# Side-chain changes in a minibinder directed at a DnaA N-terminal domain

The target was a protein from Anaerolineae containing a DnaA N-terminal domain, and the sequence used may represent only one domain of it. The site was a largely helical surface bearing aromatic, small and charged side chains.

Target sequence: MNADQAWQSVLGQLQMEMPRASFDTWVRDTKPVSYKDSTLTIGVRNAYARDWLESRLAGTVNRLLLNILNSSVNVHFVVQ

Starting binder: SRRFRRFLRRLRRYFRQQGLSSKKENIEFFKERAKLFEEQIKNAEGLSPEELEDLKDQLEDIKLIIEDLEEEVEEQEEEEEEQ

Predicted complex (target, then binder):
Amino acid sequence: MNADQAWQSVLGQLQMEMPRASFDTWVRDTKPVSYKDSTLTIGVRNAYARDWLESRLAGTVNRLLLNILNSSVNVHFVVQ
Amino acid sequence: SRRFRRFLRRLRRYFRQQGLSSKKENIEFFKERAKLFEEQIKNAEGLSPEELEDLKDQLEDIKLIIEDLEEEVEEQEEEEEEQ
Repeated sequence: MNADQAWQSVLGQLQMEMPRASFDTWVRDTKPVSYKDSTLTIGVRNAYARDWLESRLAGTVNRLLLNILNSSVNVHFVVQ
Repeated sequence: SRRFRRFLRRLRRYFRQQGLSSKKENIEFFKERAKLFEEQIKNAEGLSPEELEDLKDQLEDIKLIIEDLEEEVEEQEEEEEEQ
């Protein structure tokens, strides 16, 4: 499974777990930028979304990616 | 909130480097998102009291983001007019 497919699976799962307003504001516009050295780098719309995701969802995202990729993955959010 | 003010302080350095157009685009984005939060808060069926309160907190944070960006746009426009 490649980074794009893994991230789409994470988005689908988060969409089911979050209020729609929260998902549309902080999560919907994210996309993978790179995957190397066990780090998945995710592009986000703005610095507010980056901070929100880091503080609220980083743990959840890491657990979802472990299940999807069967390996430990660190997630890094960057503003695009 | 006190947590949110620390959050804005950390971001201030980031936003000094952004152009005026990018700040205005973020203002419009967050104004549209505030409407989504308002609609979901009004239609609170199926939400626990905790979930509803969290949505209200996020809406207040979004309103503070809009105010912060509007202040930065105003300051930047004044600086450009002085040049």

All structures and binding outcomes described here were computed, and none was measured experimentally.

The binder had 83 residues and three helices. Its first helix lay against target Ala47, Tyr48 and Asp51, its second mainly along Ala21 to Trp26, and its third reached from Pro19 to Tyr48. Each trial changed the template, meaning the best design so far, which was replaced only where stated. Changed residues always belong to the binder, and the residues they contact to the target.

Trial 1. Tyrosine 14 was changed to isoleucine, phenylalanine 29 to histidine and isoleucine 62 to leucine. The originals packed, respectively, on target Ala47, on Thr25 and Arg45, and on Trp26. The variant was predicted to engage the target less tightly than the template. Leu62 retained Trp26 and His29 hydrogen-bonded to Arg45, but the Ala47 and Thr25 contacts disappeared, and this lost packing may have outweighed the new bond.

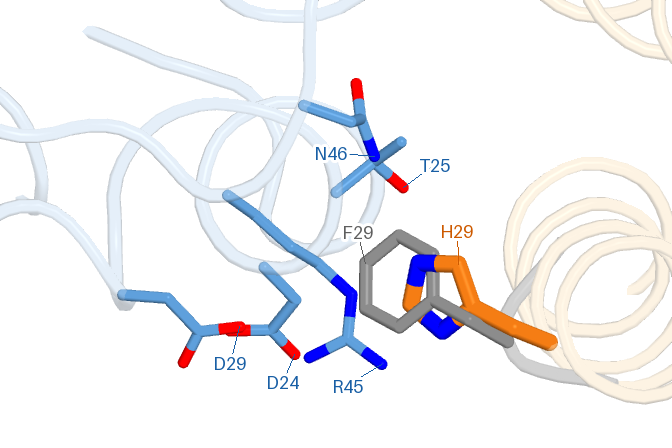
Phenylalanine 29 to histidine near target Thr25 and Arg45, with the old side chain gray, the new one orange and target residues blue. Dashes in these pictures mark polar contacts in a single prediction; the text counts only contacts that most of the models share.

Trial 2. Leucine 8 was changed to alanine, phenylalanine 29 to isoleucine and glutamine 40 to aspartate. Leu8 grazed target Tyr48, Phe29 covered Thr25 and Arg45, and Gln40 touched Pro19 and the Ala21 backbone. If tested, this variant would be expected to fall far behind the template. Asp40 and binder Glu39 formed salt bridges with target Arg20, but these apparently could not replace the packing lost at all three changed positions.

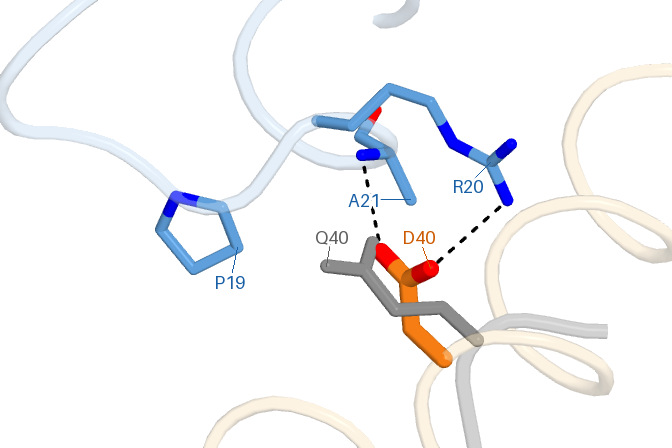
Glutamine 40 to aspartate beside target Pro19, Arg20 and Ala21.

Trial 3. Phenylalanine 7, which packed on target Tyr48 and Asp51, was changed to tyrosine, and glutamate 51, which had no steady contact, to glutamine. The pair boosted predicted affinity and gave a new template. Tyr7 hydrogen-bonded to target Asp51, while Gln51 brushed Pro19. A hydroxyl suits a carboxylate partner, although the two contributions were not separated.

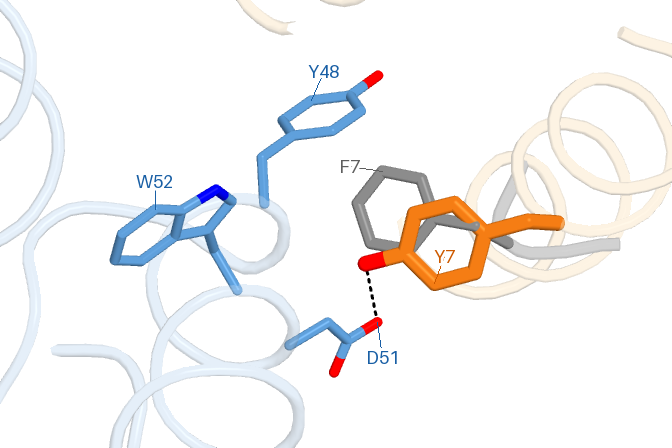
Phenylalanine 7 to tyrosine beside target Tyr48, Asp51 and Trp52.

Trial 4. Phenylalanine 30 was changed to glutamine, isoleucine 62 to asparagine and leucine 69 to tryptophan. Phe30 lay against target Trp26, Asn46 and Tyr48, Ile62 met Trp26, and Leu69 skimmed Tyr48. Computed binding was judged far worse than the template's. No reliable placement emerged. Polar amides probably covered this aromatic patch poorly, though the bulky tryptophan may also have interfered.

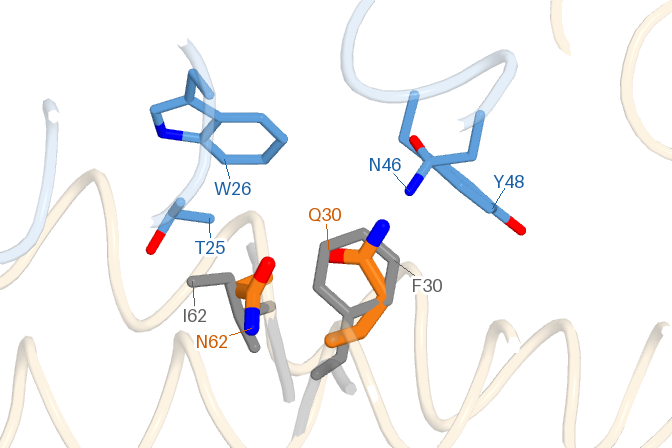
Phenylalanine 30 to glutamine and isoleucine 62 to asparagine, laid onto the earlier design's pose near target Trp26 and Tyr48.

Trial 5. Tyrosine 7 was changed to alanine, phenylalanine 29 to tryptophan and phenylalanine 37 to aspartate. Tyr7 bonded to target Asp51, Phe29 met Thr25 and Arg45, and Phe37 covered Ala21, Ser22 and Thr25. With these introduced, the modelled complex was much weaker. Trp29 kept both partners, but Ala7 and Asp37 scarcely reached the target, and binder Arg33 lost its bond to the target Asp24 backbone. Shortening two aromatic side chains plausibly cost more than scattered new packing recovered.

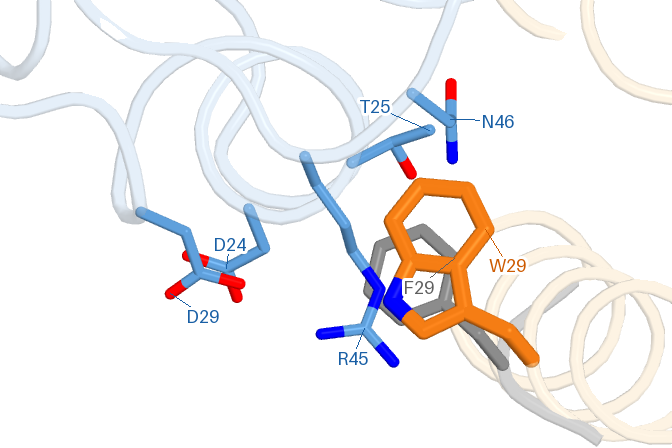
Phenylalanine 29 to tryptophan beside target Asp24, Thr25 and Arg45.

Trial 6. Leucine 69, in the third helix and in marginal contact with target Tyr48, was changed to phenylalanine. The variant was predicted to bind far less tightly than the template. Phe69 packed on Tyr48 and binder Gln40 gained target Arg20, so the contacts did not explain the loss. Together with trial 4, this suggested that a ring was unwelcome here.

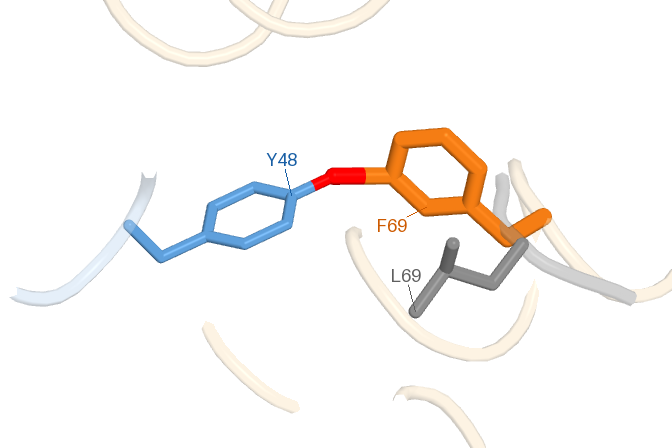
Leucine 69 to phenylalanine beside target Tyr48.

Trial 7. Phenylalanine 29, resting on target Thr25 and Arg45, was changed to tyrosine. In an assay, the variant would be expected to trail the template. Tyr29 kept Arg45 and hydrogen-bonded to the Thr25 backbone, but binder Arg33 lost its bond to the target Asp24 backbone. The hydroxyl may have gained one bond at the expense of a neighbouring one.

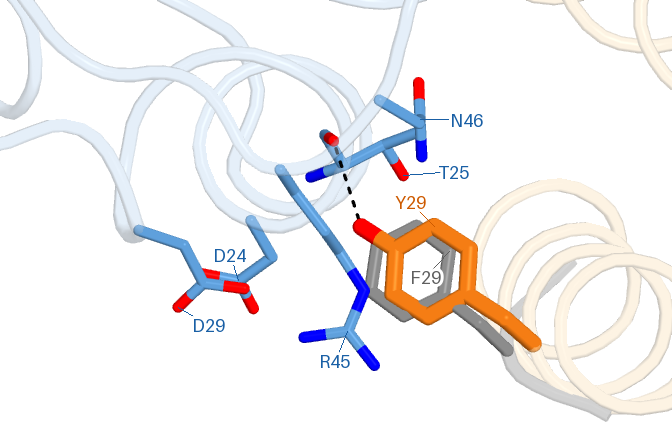
Phenylalanine 29 to tyrosine beside target Asp24, Thr25 and Arg45.

Trial 8. Phenylalanine 37, in the second helix over target Ala21, Ser22 and Thr25, was changed to tryptophan. The change severely compromised predicted affinity. The binder could not be positioned with confidence. These small residues leave the target helix close to the binder, and the double ring was probably too large for the space.

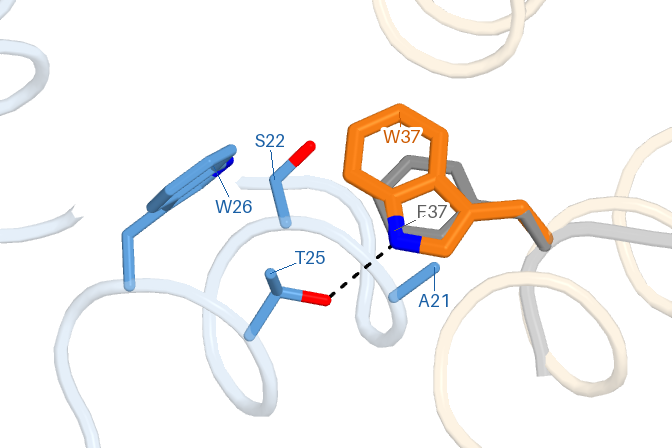
Phenylalanine 37 to tryptophan near target Ala21, Ser22 and Thr25.

Trial 9. Isoleucine 65, packed on target Tyr48, was changed to methionine. Set against the template, its computed binding was worse. Met65 still touched Tyr48, leaving no clear explanation in the contacts, though a flexible chain may have supported the ring less well than a rigid, branched one.

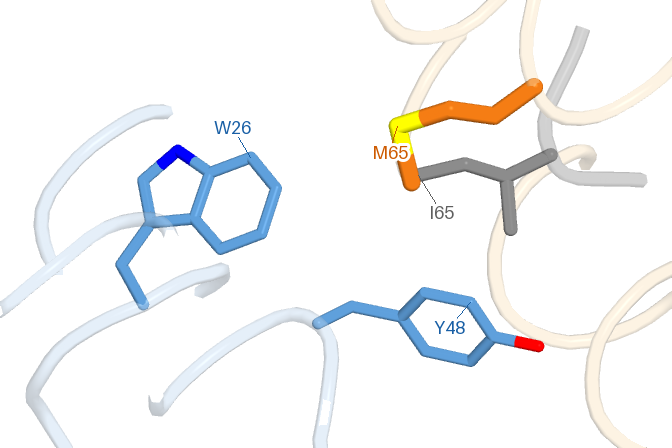
Isoleucine 65 to methionine near target Trp26 and Tyr48.

Trial 10. Phenylalanine 29, on target Thr25 and Arg45, was changed to tyrosine, and phenylalanine 37, on Ala21, Ser22 and Thr25, to histidine. The modelled complex was about as tight as the template's. Tyr29 made its earlier contacts, His37 packed on Ala21 and hydrogen-bonded to Thr25, and binder Asp54 lost its salt bridge with target Arg56. Since Tyr29 alone had been unfavourable, the compact, polar histidine appeared to compensate.

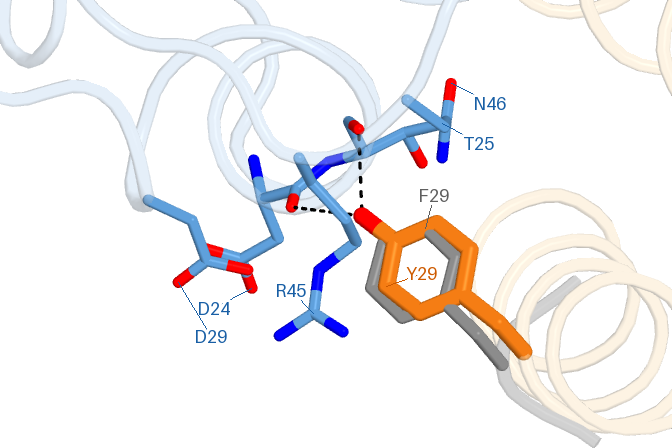
Phenylalanine 29 to tyrosine near target Thr25 and Arg45.

Trial 11. Leucine 55, in the third helix against target Pro19, was changed to phenylalanine. The resulting binder was predicted to hold the target far less tightly than the template. Phe55 still met Pro19, but binder Phe37 lost target Ser22, and binder Gln40 lost Pro19 and the Arg20 backbone. The larger ring seemed to displace its neighbours.

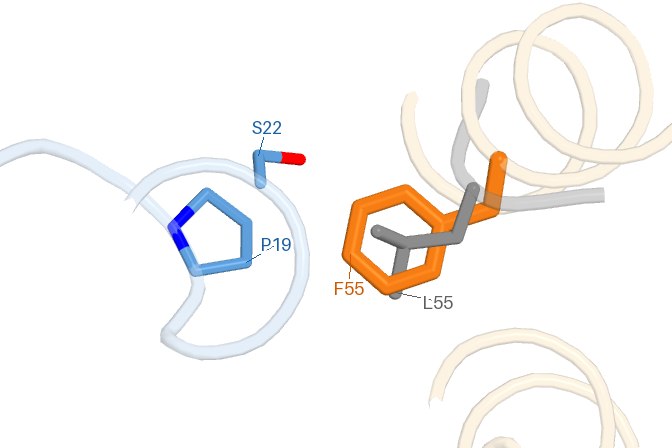
Leucine 55 to phenylalanine beside target Pro19 and Ser22.

Trial 12. Phenylalanine 29 was changed to tyrosine, phenylalanine 37 to methionine and aspartate 54 to valine. The rings had the contacts given in trial 10, and Asp54 paired with target Arg56. If tested, the variant should rank far below the template, according to the prediction. Tyr29 behaved as before, Met37 reached only Ala21, and Val54 had no steady partner, although binder Asp61 took over Arg56. Methionine's inability to supply histidine's bond to Thr25 may have contributed.

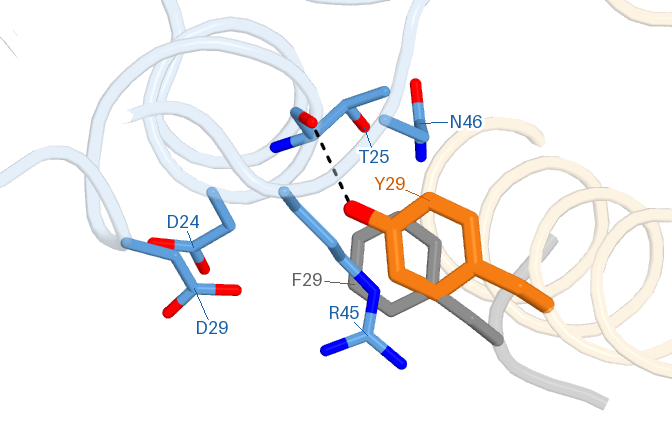
Phenylalanine 29 to tyrosine among target Asp24, Thr25 and Arg45.

Trial 13. Phenylalanine 15 was changed to alanine, phenylalanine 37 to histidine and glutamine 58 to glutamate. Phe15 packed on target Ala47 and Tyr48, Phe37 spanned Ala21, Ser22 and Thr25, and Gln58 hydrogen-bonded to Ser22 and Trp26. The changes raised predicted affinity, and all three entered the template. The Ala15 backbone bonded to Tyr48, His37 bonded to Thr25, and Glu58 kept both bonds while packing on Trp52. A carboxylate should accept bonds well from serine and tryptophan, but no single change could be credited.

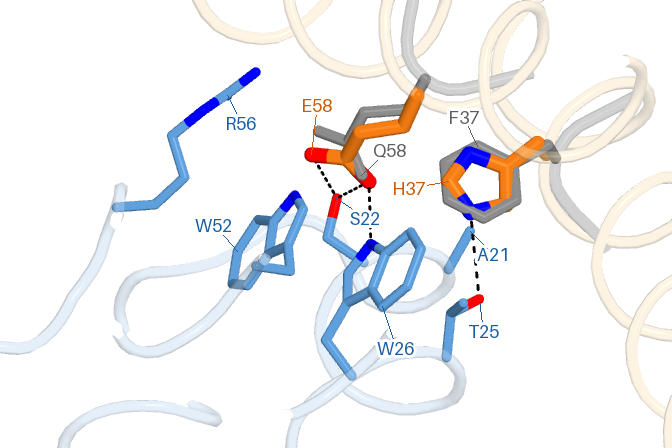
Glutamine 58 to glutamate and phenylalanine 37 to histidine near target Ser22, Thr25, Trp26 and Trp52.

Trial 14. Glutamate 25, salt-bridged to target Arg45, was changed to alanine, and glutamate 58, contacting Ser22, Trp26 and Trp52, to aspartate. Computed binding was judged roughly equivalent to the template's. Asp58 hydrogen-bonded to all three partners and binder Phe4 gained packing, whereas the salt bridge and some contacts of binder Ala15, Phe29 and Phe30 disappeared. Gains and losses may have cancelled.

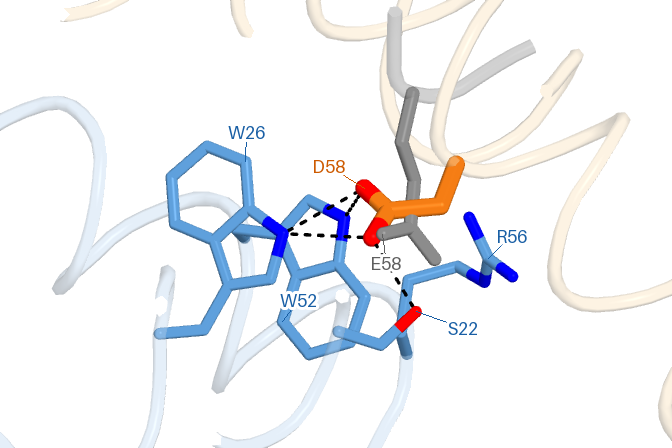
Glutamate 58 to aspartate beside target Ser22, Trp26 and Trp52.

Trial 15. Tyrosine 14, which now packed on target Ala47, Tyr48 and Asp51, was changed to methionine. With this change the modelled complex was tighter, and the variant became the template. Met14 kept all three partners and binder Leu69 settled onto Tyr48, although Ala15 lost its backbone bond. A long, flexible chain may have fitted better than the ring while retaining the reach that isoleucine lacked in trial 1.

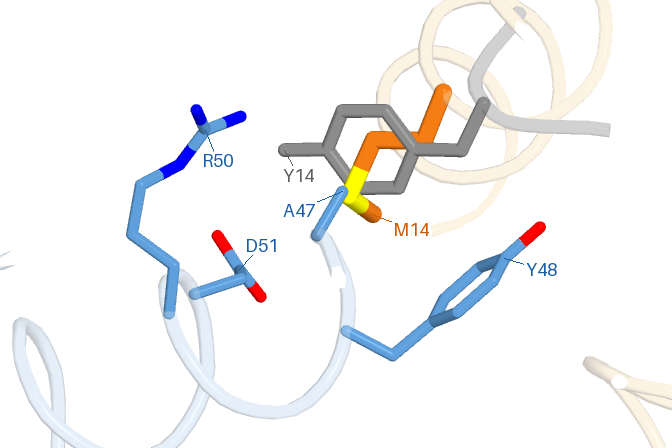
Tyrosine 14 to methionine beside target Ala47, Tyr48 and Asp51.

Trial 16. Arginine 10 and phenylalanine 29 were each changed to methionine, and leucine 55 to phenylalanine. They had contacted target Asp51, Arg45 and Pro19, respectively. The variant was predicted to engage the target much more weakly than the template. Its placement was uncertain. Phe55 had already been damaging alone, and removing the Arg10 salt bridge may have added to the cost.

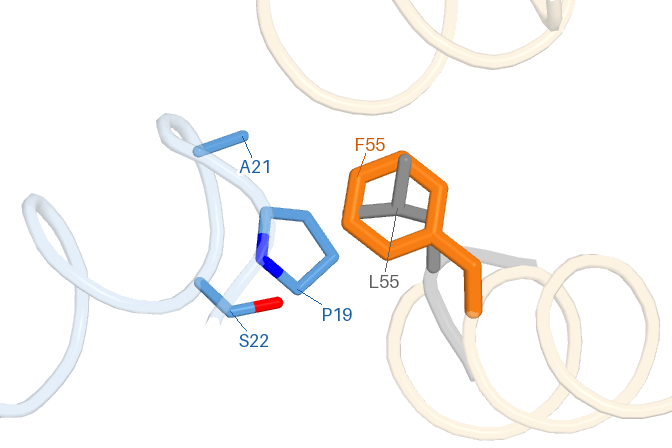
Leucine 55 to phenylalanine near target Pro19, Ala21 and Ser22.

Trial 17. Leucine 55, still against target Pro19, was changed to isoleucine. On testing, the variant would be expected to finish about level with the template. Ile55 preserved the contact, and binder Arg10 added packing on target Asp51. Size apparently mattered more here than branching.

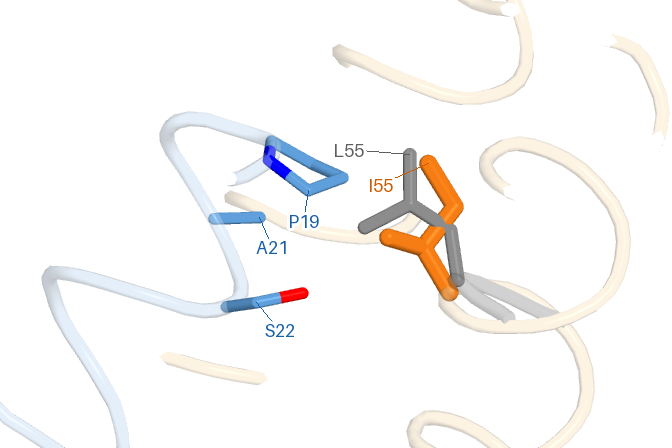
Leucine 55 to isoleucine beside target Pro19, Ala21 and Ser22.

Trial 18. Alanine 15 was changed to threonine, phenylalanine 30 to lysine and arginine 33 to tyrosine. Ala15 grazed target Tyr48, Phe30 packed on Thr25, Trp26, Asn46 and Tyr48, and Arg33 touched Thr25 and bonded to the Asp24 backbone. These changes sharply reduced predicted affinity. No dependable arrangement was found. As in trial 4, a polar replacement for Phe30 was a likely, though unisolated, cause.

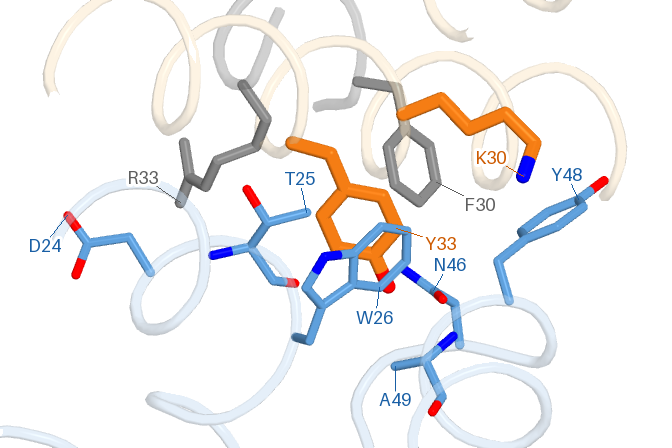
Arginine 33 to tyrosine and phenylalanine 30 to lysine, laid onto the earlier design's pose near target Asp24, Trp26 and Tyr48.

The best design overall came from trial 15 and carried Tyr7, Met14, Ala15, His37, Gln51 and Glu58. It was predicted to bind far better than the starting binder, with a confidently modelled interface.

Final binder: SRRFRRYLRRLRRMARQQGLSSKKENIEFFKERAKLHEEQIKNAEGLSPEQLEDLKDELEDIKLIIEDLEEEVEEQEEEEEEQ

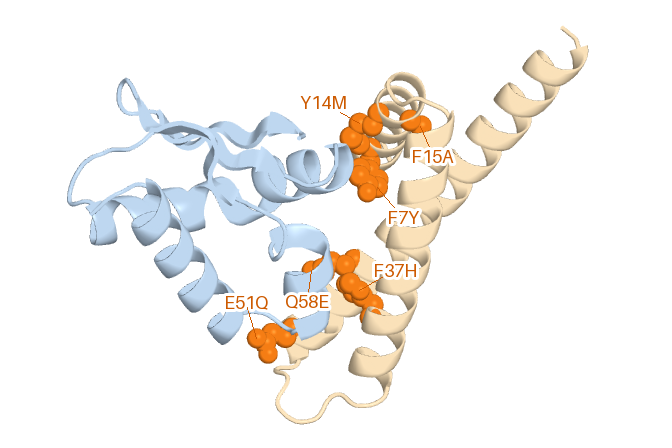
The whole final complex, with the target pale blue, the binder pale orange and side chains differing from the start as orange spheres.

The predictions favoured nonpolar cover for target Trp26 and Tyr48, supplied by binder Phe30 and the aliphatic Leu11, Met14, Ile62, Ile65 and Leu69. Target Pro19 suited leucine or isoleucine at binder position 55, target Arg45 a phenylalanine at 29, and target Ala21 a ring no larger than histidine or phenylalanine at 37.

Among polar contacts, the favoured designs placed an acid at binder position 58 against target Ser22 and Trp26, paired binder Arg10 with target Asp51, and bonded binder Arg33 and Gln40 to the target backbone. The predictions argued against aromatic residues at binder positions 55 and 69, tryptophan at 37, methionine at 65 and, less directly, polar residues at 30. They also discouraged giving up established packing for an extra hydrogen bond or salt bridge.